# Editing a minibinder against a Longimicrobium TIGR03067 domain-containing protein

The binder covers an exposed β-strand edge, a neighbouring hydrophobic patch and a glycine-rich loop on its target, a TIGR03067 domain-containing protein from Longimicrobium.

Target sequence: MPDRASAMLRALAGNWRLDPARPELEAVFGDVALTITPGGEVLYAMRDGSAAVELHAVVVIENGRAWMDAGGGEMSPLVLTDDGFLLMDEGEAQAAFVRAR

Starting 79-residue minibinder: MRRKRRKLDLNMQTFQSEDPDIYYVYFPSGVIVRVEVDGDGFRARLEEPAEGFSISDFRIMLRAALRSVSDIVKRERAQ

Predicted structure:
């Protein structure tokens, strides 16, 4: 049977983009998209005008909580809301994502 | 647990590789960013991470690296 961690990873898996209803997020974070695999591998891709940033990260699940680790060990909390938003705490500000196709 | 905000040392050094479209940006922390020039565009990715940084910290470093390379390339093209 899948455990809670596997279920959480499946719920997080998919393609995500910043919430278009909140255009101020793009001003803070850039045009960010996430691709999350069922195995918890993440591609964090950001376009900023003619520039692009690519980061590879993993989802860590511990004690029913999800985190993103980009290889520096300072993990960012991830929360999937009942309304279908993926929230990521990036220190000074919180990114809000919605599912993309 | 979430760590307190920290001040990033963005005192970086930028080098063009043997491939003229590729630059490497070295941070004092040991982080290395690879920036590829593609026409008027730039793509940055993390070549070497370091301990003690969040994804937001790396994003800030990658954006700083992009700015450095973009400034160099634009100055050279304006000559």
């Amino acid at each position: 049977m899948p455990d809670r961690a596997s279920a959480m990873l499946r719920a997080l898996a998919g393609n995500w983009r910043l919430d278009p209803a909140r255009p101020e997020l793009e001003a803070v974070f850039g045009d960010v998209a996430l691709t999350i695999t069922p195995g918890g591998e993440v591609l964090y891709a950001m376009r900023d005008g003619s520039a692009a940033v690519e980061l590879h990260a993993v989802v860590v699940i511990e004690n029913g909580r999800a985190w993103m680790d980009a290889g520096g060990g300072e993990m960012s909390p991830l929360v999937l809301t009942d309304d279908g938003f993926l929230l990521m705490d990036e220190g000074e500000a919180q990114a809000a994502f919605v599912r993309a196709r | 647990m979430r760590r307190k905000r920290r001040k990033l040392d963005l005192n970086m050094q930028t080098f063009q590789s043997e491939d003229p479209d590729i630059y490497y940006v070295y941070f004092p922390s040991g982080v290395i960013v690879r920036v590829e020039v593609d026409g008027d565009g730039f793509r940055a990715r993390l070549e070497e991470p370091a301990e003690g940084f969040s994804i937001s910290d790396f994003r800030i470093m990658l954006r700083a690296a992009l700015r450095s390379v973009s400034d160099i390339v634009k100055r050279e093209r304006a000559q």

The binder's fourth strand pairs with the backbone of target Ser50, Ala52 and Glu54. Its helix lies across target Tyr44, Val53 and Leu55, and the connecting loop meets target Gly72. Every structure and binding outcome here is computed, not measured. Each design is built from, and compared with, the best design so far, and edits carry forward only where stated.

## Design 1

With p.Arg2Glu, p.Arg3Val, p.Ala44Gln and p.Leu62Met, computed binding goes down. Binder position 2 loses its salt bridge to target Asp89, while Gln44 preserves strand pairing and Met62 keeps leucine's partners. The charge reversal may be costly, but it is not tested alone.

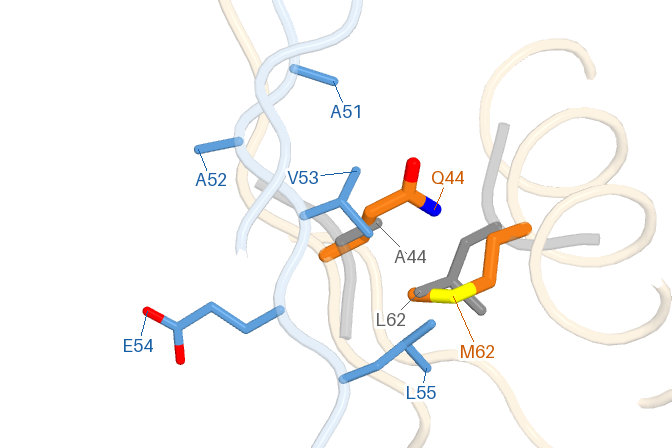
Edits p.Ala44Gln and p.Leu62Met near target Val53 and Leu55, with old side chains gray, new ones orange and target residues blue. Each close-up shows one of several predicted models, with close polar atoms joined by dashes; only those that persist from model to model count as bonds in the text.

## Design 2

The pair p.Gly52Arg and p.Ile55Val underperforms in silico. Binder Arg52 retains the loop's backbone hydrogen bond to target Gly72, but the shorter Val55 in the helix no longer reaches target Ala70. Binder Ser54 also leaves target Glu74. Either edit could contribute.

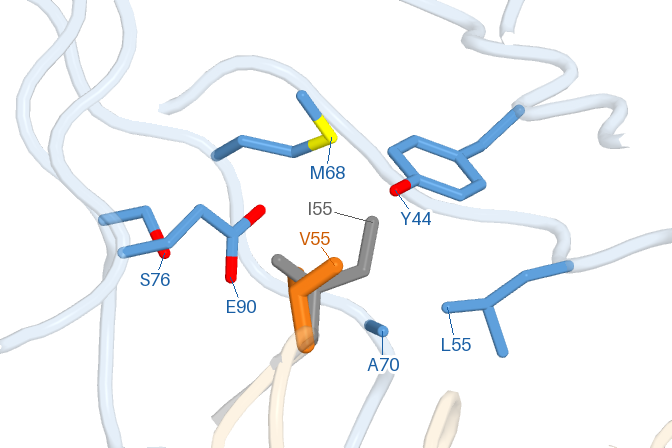
Edit p.Ile55Val among target Tyr44, Leu55, Met68 and Ala70.

## Design 3

Combining p.Arg3Glu and p.Phe53Gln is predicted to diminish binding. Binder loop position 53 loses its backbone hydrogen bond to target Gly72, and position 3 stops grazing target Glu74. A changed loop shape or repulsion between the glutamates could be responsible.

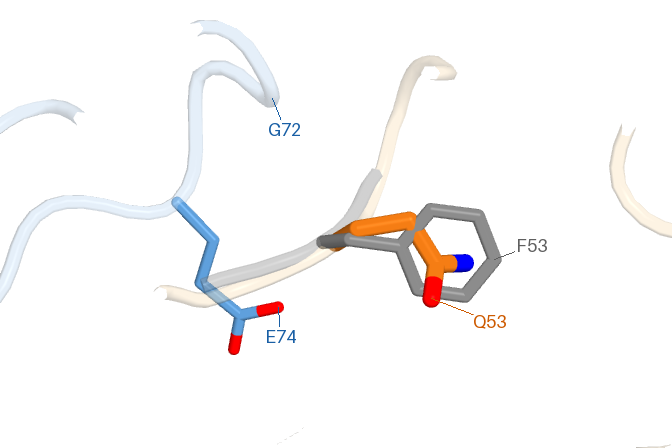
Edit p.Phe53Gln beside target Gly72 and Glu74.

## Design 4

On its own, p.Gly52Arg lowers computed binding. The hydrogen bond to target Gly72 survives, but binder Ser54 again loses target Glu74. Glycine permits backbone angles that other residues resist, so arginine may strain this loop.

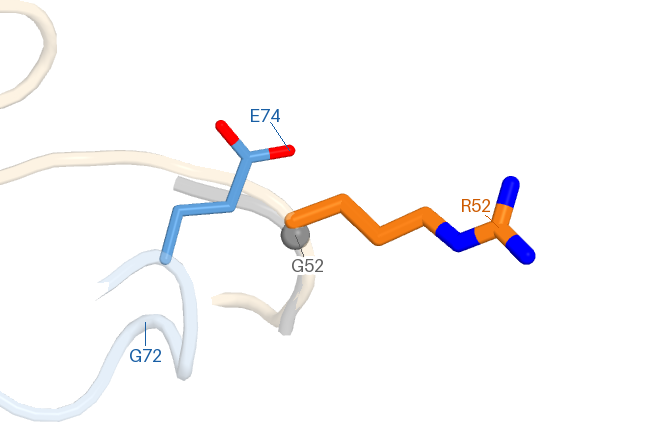
Edit p.Gly52Arg beside target Gly72 and Glu74.

## Design 5

Together, p.Ala44Phe, p.Leu46Arg, p.Gly52Lys and p.Phe53Tyr underperform severely in silico. Beforehand, binder Leu46 rests against target Leu55, and the other edited positions hydrogen-bond to the target's backbone. The edited binder cannot be placed reliably, so no new contacts explain the drop.

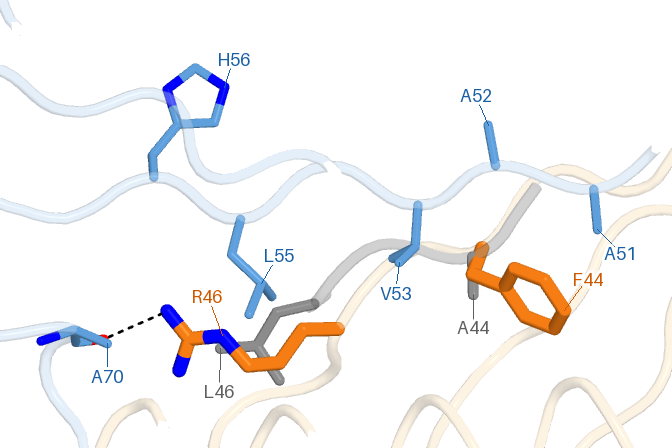
Edits p.Ala44Phe and p.Leu46Arg with target Ala52, Val53 and Leu55.

## Design 6

The helix edit p.Phe58Tyr is predicted to diminish binding. Binder Tyr58 gains a hydrogen bond to the backbone of target Gly71, but target Gly72 loses both the ring's packing and its bond to binder Gly52. Accommodating the hydroxyl may disturb the fit between the loops.

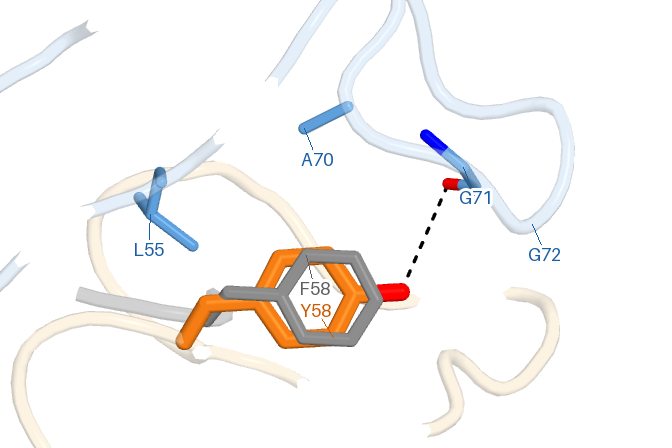
Edit p.Phe58Tyr near target Leu55, Ala70, Gly71 and Gly72.

## Design 7

After p.Ala44Pro, computed binding goes down sharply. Binder Pro44 touches target Val53 but forfeits alanine's backbone bonds to target Ala52 and Glu54, and binder Phe42 loses its bond to target Ser50. Proline lacks an amide hydrogen and restricts the backbone, which probably disrupts strand pairing.

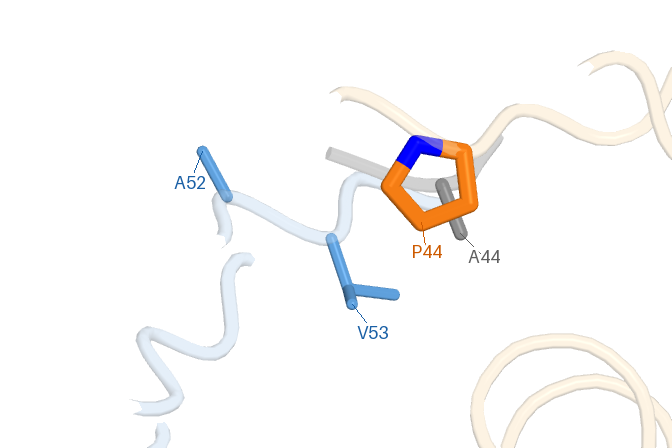
Edit p.Ala44Pro beside target Ala52 and Val53.

## Design 8

The edits p.Arg6Glu, p.Phe42Ile, p.Ala44Glu and p.Ala50Pro are predicted to diminish binding greatly. The binder shifts, and its positions 42 and 44 trade backbone hydrogen bonds for packing against target Ala51 and Val53. Lost pairing is again a likely cause, though no single edit can be blamed.

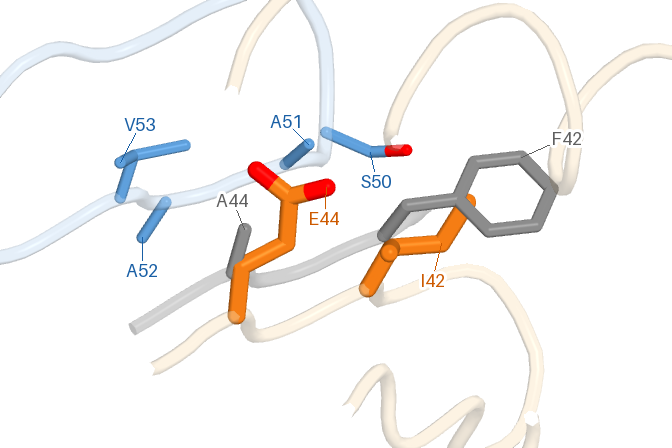
Edits p.Phe42Ile and p.Ala44Glu along target Ser50 to Val53.

## Design 9

With p.Pro49Ala and p.Arg63Gln, the design outperforms the start in silico, and both edits carry forward. Binder Ala49 only brushes target Gly71, as proline does. In the helix, Gln63 stays against target Met46 but gives up arginine's salt bridge to target Asp48. These contacts do not explain the gain.

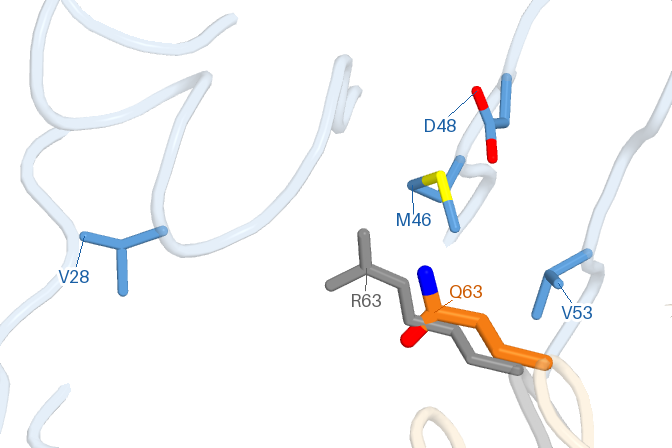
Edit p.Arg63Gln near target Met46 and Asp48.

## Design 10

The edit p.Ala49Gly leaves computed binding about level, so design 9 remains the best design so far. Removing this loop methyl group ends a faint contact with target Gly71, which apparently contributes little.

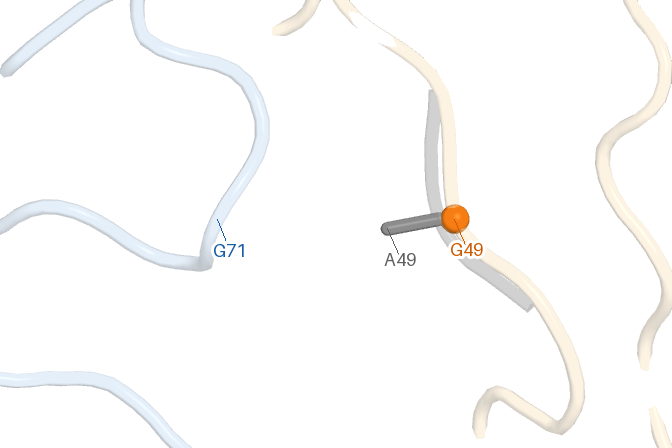
Edit p.Ala49Gly beside target Gly71.

## Design 11

With p.Arg59Lys, computed binding goes up, making this the best design so far. In design 9, the helix residue Arg59 packs against and hydrogen-bonds to target Tyr44. Lysine does the same, and adds a hydrogen bond to the backbone of target Phe29, packing against target Met46 and a salt bridge to target Glu90. Its compact charged tip probably fits among these partners better than arginine's broad, flat one.

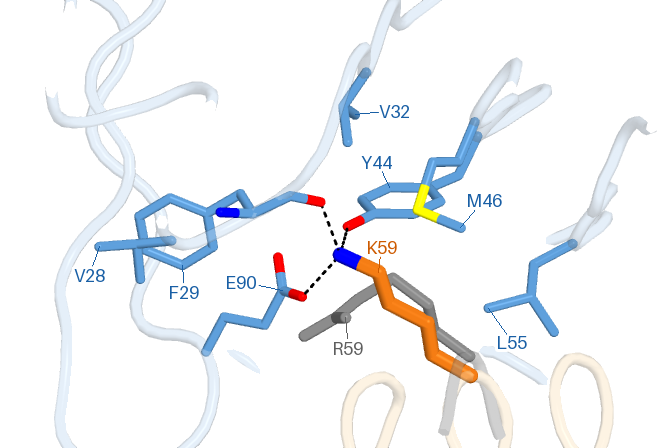
Edit p.Arg59Lys among target Phe29, Tyr44, Met46 and Glu90.

## Design 12

The set p.Phe42Met, p.Arg43Lys, p.Leu46Phe and p.Leu66Phe underperforms by a wide margin in silico. The replaced leucines lie against target Leu55 and Ala51, where rings might crowd the interface. This is speculative, since no dependable arrangement of the new complex emerges.

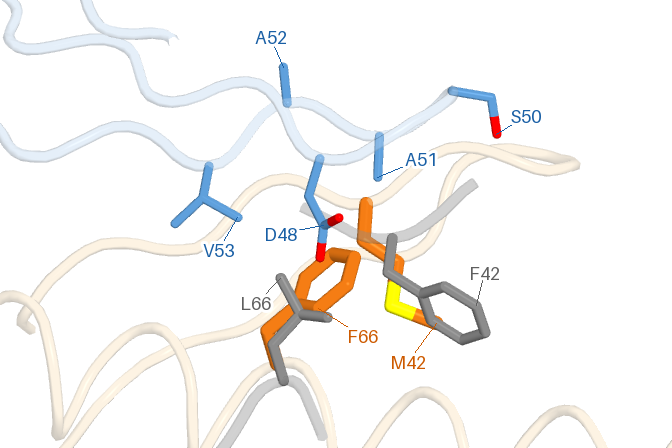
Edits p.Leu66Phe and p.Phe42Met with target Asp48, Ser50 and Ala51.

## Design 13

Jointly, p.Lys4Asn, p.Gly41Asp, p.Phe42Leu and p.Arg45Thr are predicted to boost binding, and all carry forward. In the binder's strand, Leu42 keeps the backbone pairing, while positions 41 and 45 still just skim target Ser50 and Glu54. Binder position 4 has no lasting contact either way. The unchanged contacts leave the gain unexplained.

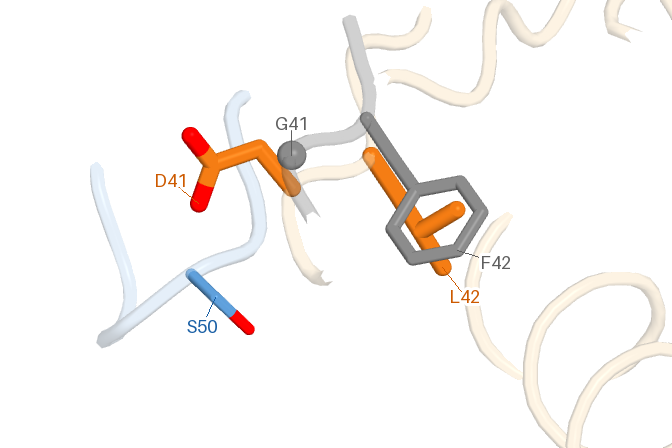
Edits p.Phe42Leu and p.Gly41Asp near target Ser50.

## Design 14

With p.Arg43Lys, p.Phe53Tyr, p.Ser54Asp and p.Ile55Val, the design roughly ties the best design so far in silico and is set aside. Binder Lys43 preserves the salt bridge to target Glu54, and the edited loop residues keep their partners. Binder Val55 exchanges target Leu55 and Ala70 for target Met68. The effects may be small or may cancel.

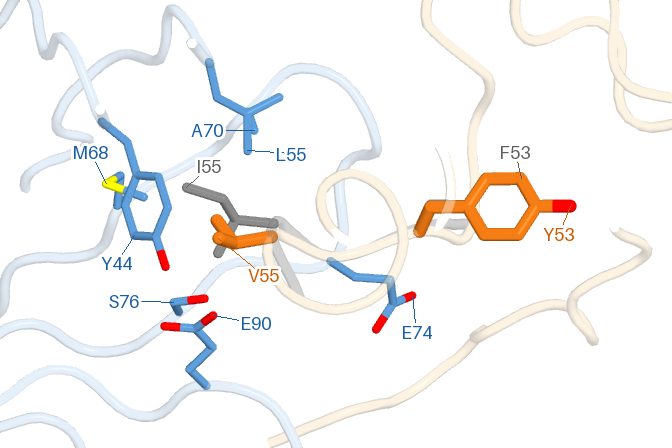
Edits p.Ile55Val and p.Phe53Tyr with target Tyr44, Met68 and Glu74.

## Design 15

Under p.Leu42Ser, computed binding hardly moves, and leucine stays. Serine makes the same backbone bonds to target Ser50 and Ala52, suggesting that this strand position works mainly through its main chain.

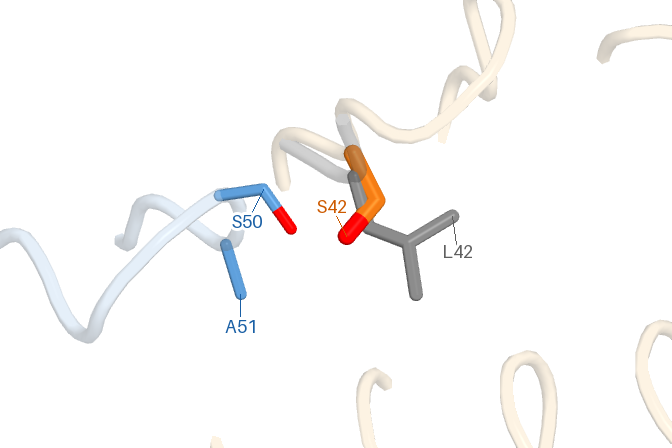
Edit p.Leu42Ser beside target Ser50 and Ala51.

## Design 16

Applying p.Arg2His, p.Arg3Phe, p.Glu51Asp and p.Phe58His sends computed binding far down. Binder Phe58 nestles against target Leu55 and Ala70 to Gly72, whereas the smaller, more polar histidine scarcely reaches this surface. That loss plausibly outweighs new packing of binder Phe3 against target Glu74, although the edits are not separated.

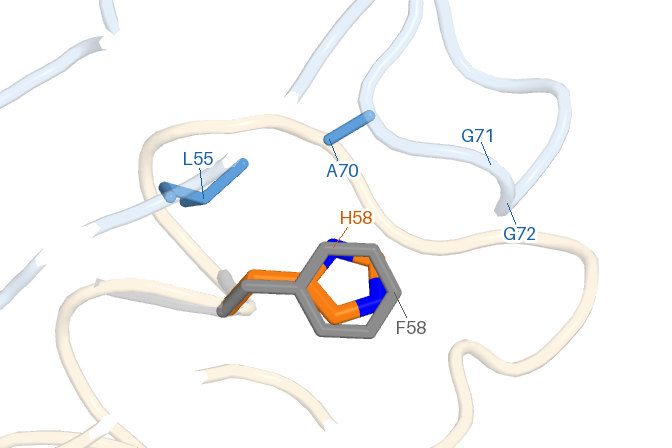
Edit p.Phe58His near target Leu55, Ala70, Gly71 and Gly72.

## Design 17

The combination p.Glu51Asp, p.Phe53Val, p.Phe58Tyr and p.Leu62Ala underperforms in silico. Binder Tyr58 leaves the glycine-rich loop and hydrogen-bonds to the backbone of target Glu54, while binder Ala62 falls short of target Leu55. The edited loop positions remain peripheral, so poorer helix packing is the likelier cause.

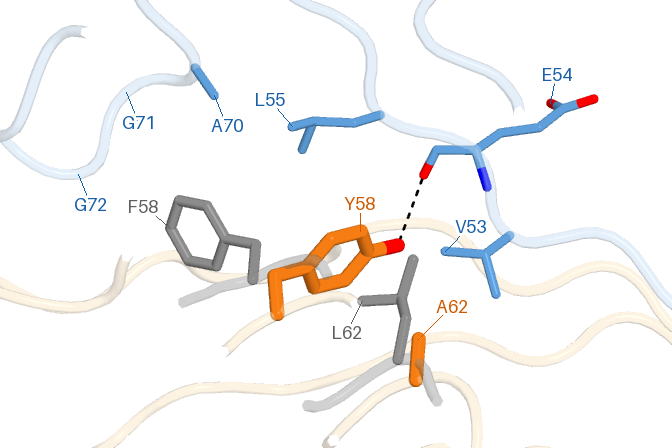
Edits p.Phe58Tyr and p.Leu62Ala near target Val53, Glu54 and Leu55.

## What the predictions favor

Design 13 is the overall best and far outperforms the start in silico. It carries p.Lys4Asn, p.Gly41Asp, p.Phe42Leu, p.Arg45Thr, p.Pro49Ala, p.Arg59Lys and p.Arg63Gln.

Final sequence: MRRNRRKLDLNMQTFQSEDPDIYYVYFPSGVIVRVEVDGDDLRATLEEAAEGFSISDFKIMLQAALRSVSDIVKRERAQ

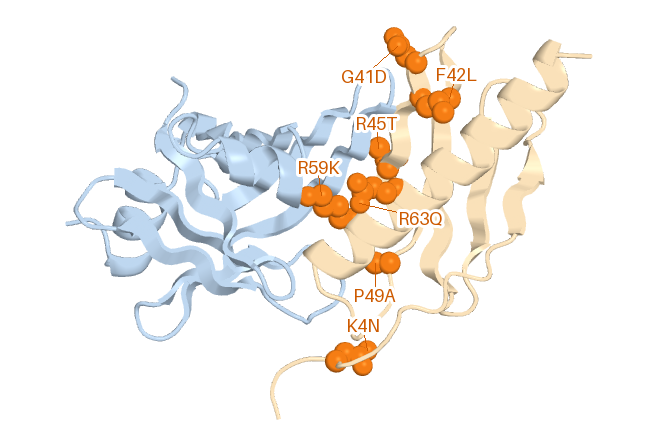
The final complex, with the target pale blue, the binder pale orange and side chains differing from the start as orange spheres.

The predictions favor a binder strand whose positions 42 and 44 pair with the backbone of target Ser50, Ala52 and Glu54. Leucine or serine serves at binder position 42, and alanine at 44. In the binder's loop, glycine is preferred to arginine at 52.

On the binder's helix, they favor lysine at 59 to reach target Phe29, Tyr44 and Glu90, and phenylalanine at 58 against the glycine-rich loop. Aliphatic side chains at binder positions 46, 55, 62 and 66 cover the hydrophobic surface, and position 63 needs no salt bridge. The predictions argue against proline in the pairing strand, more polar rings at binder position 58, and hydrogen bonds gained at the expense of packing.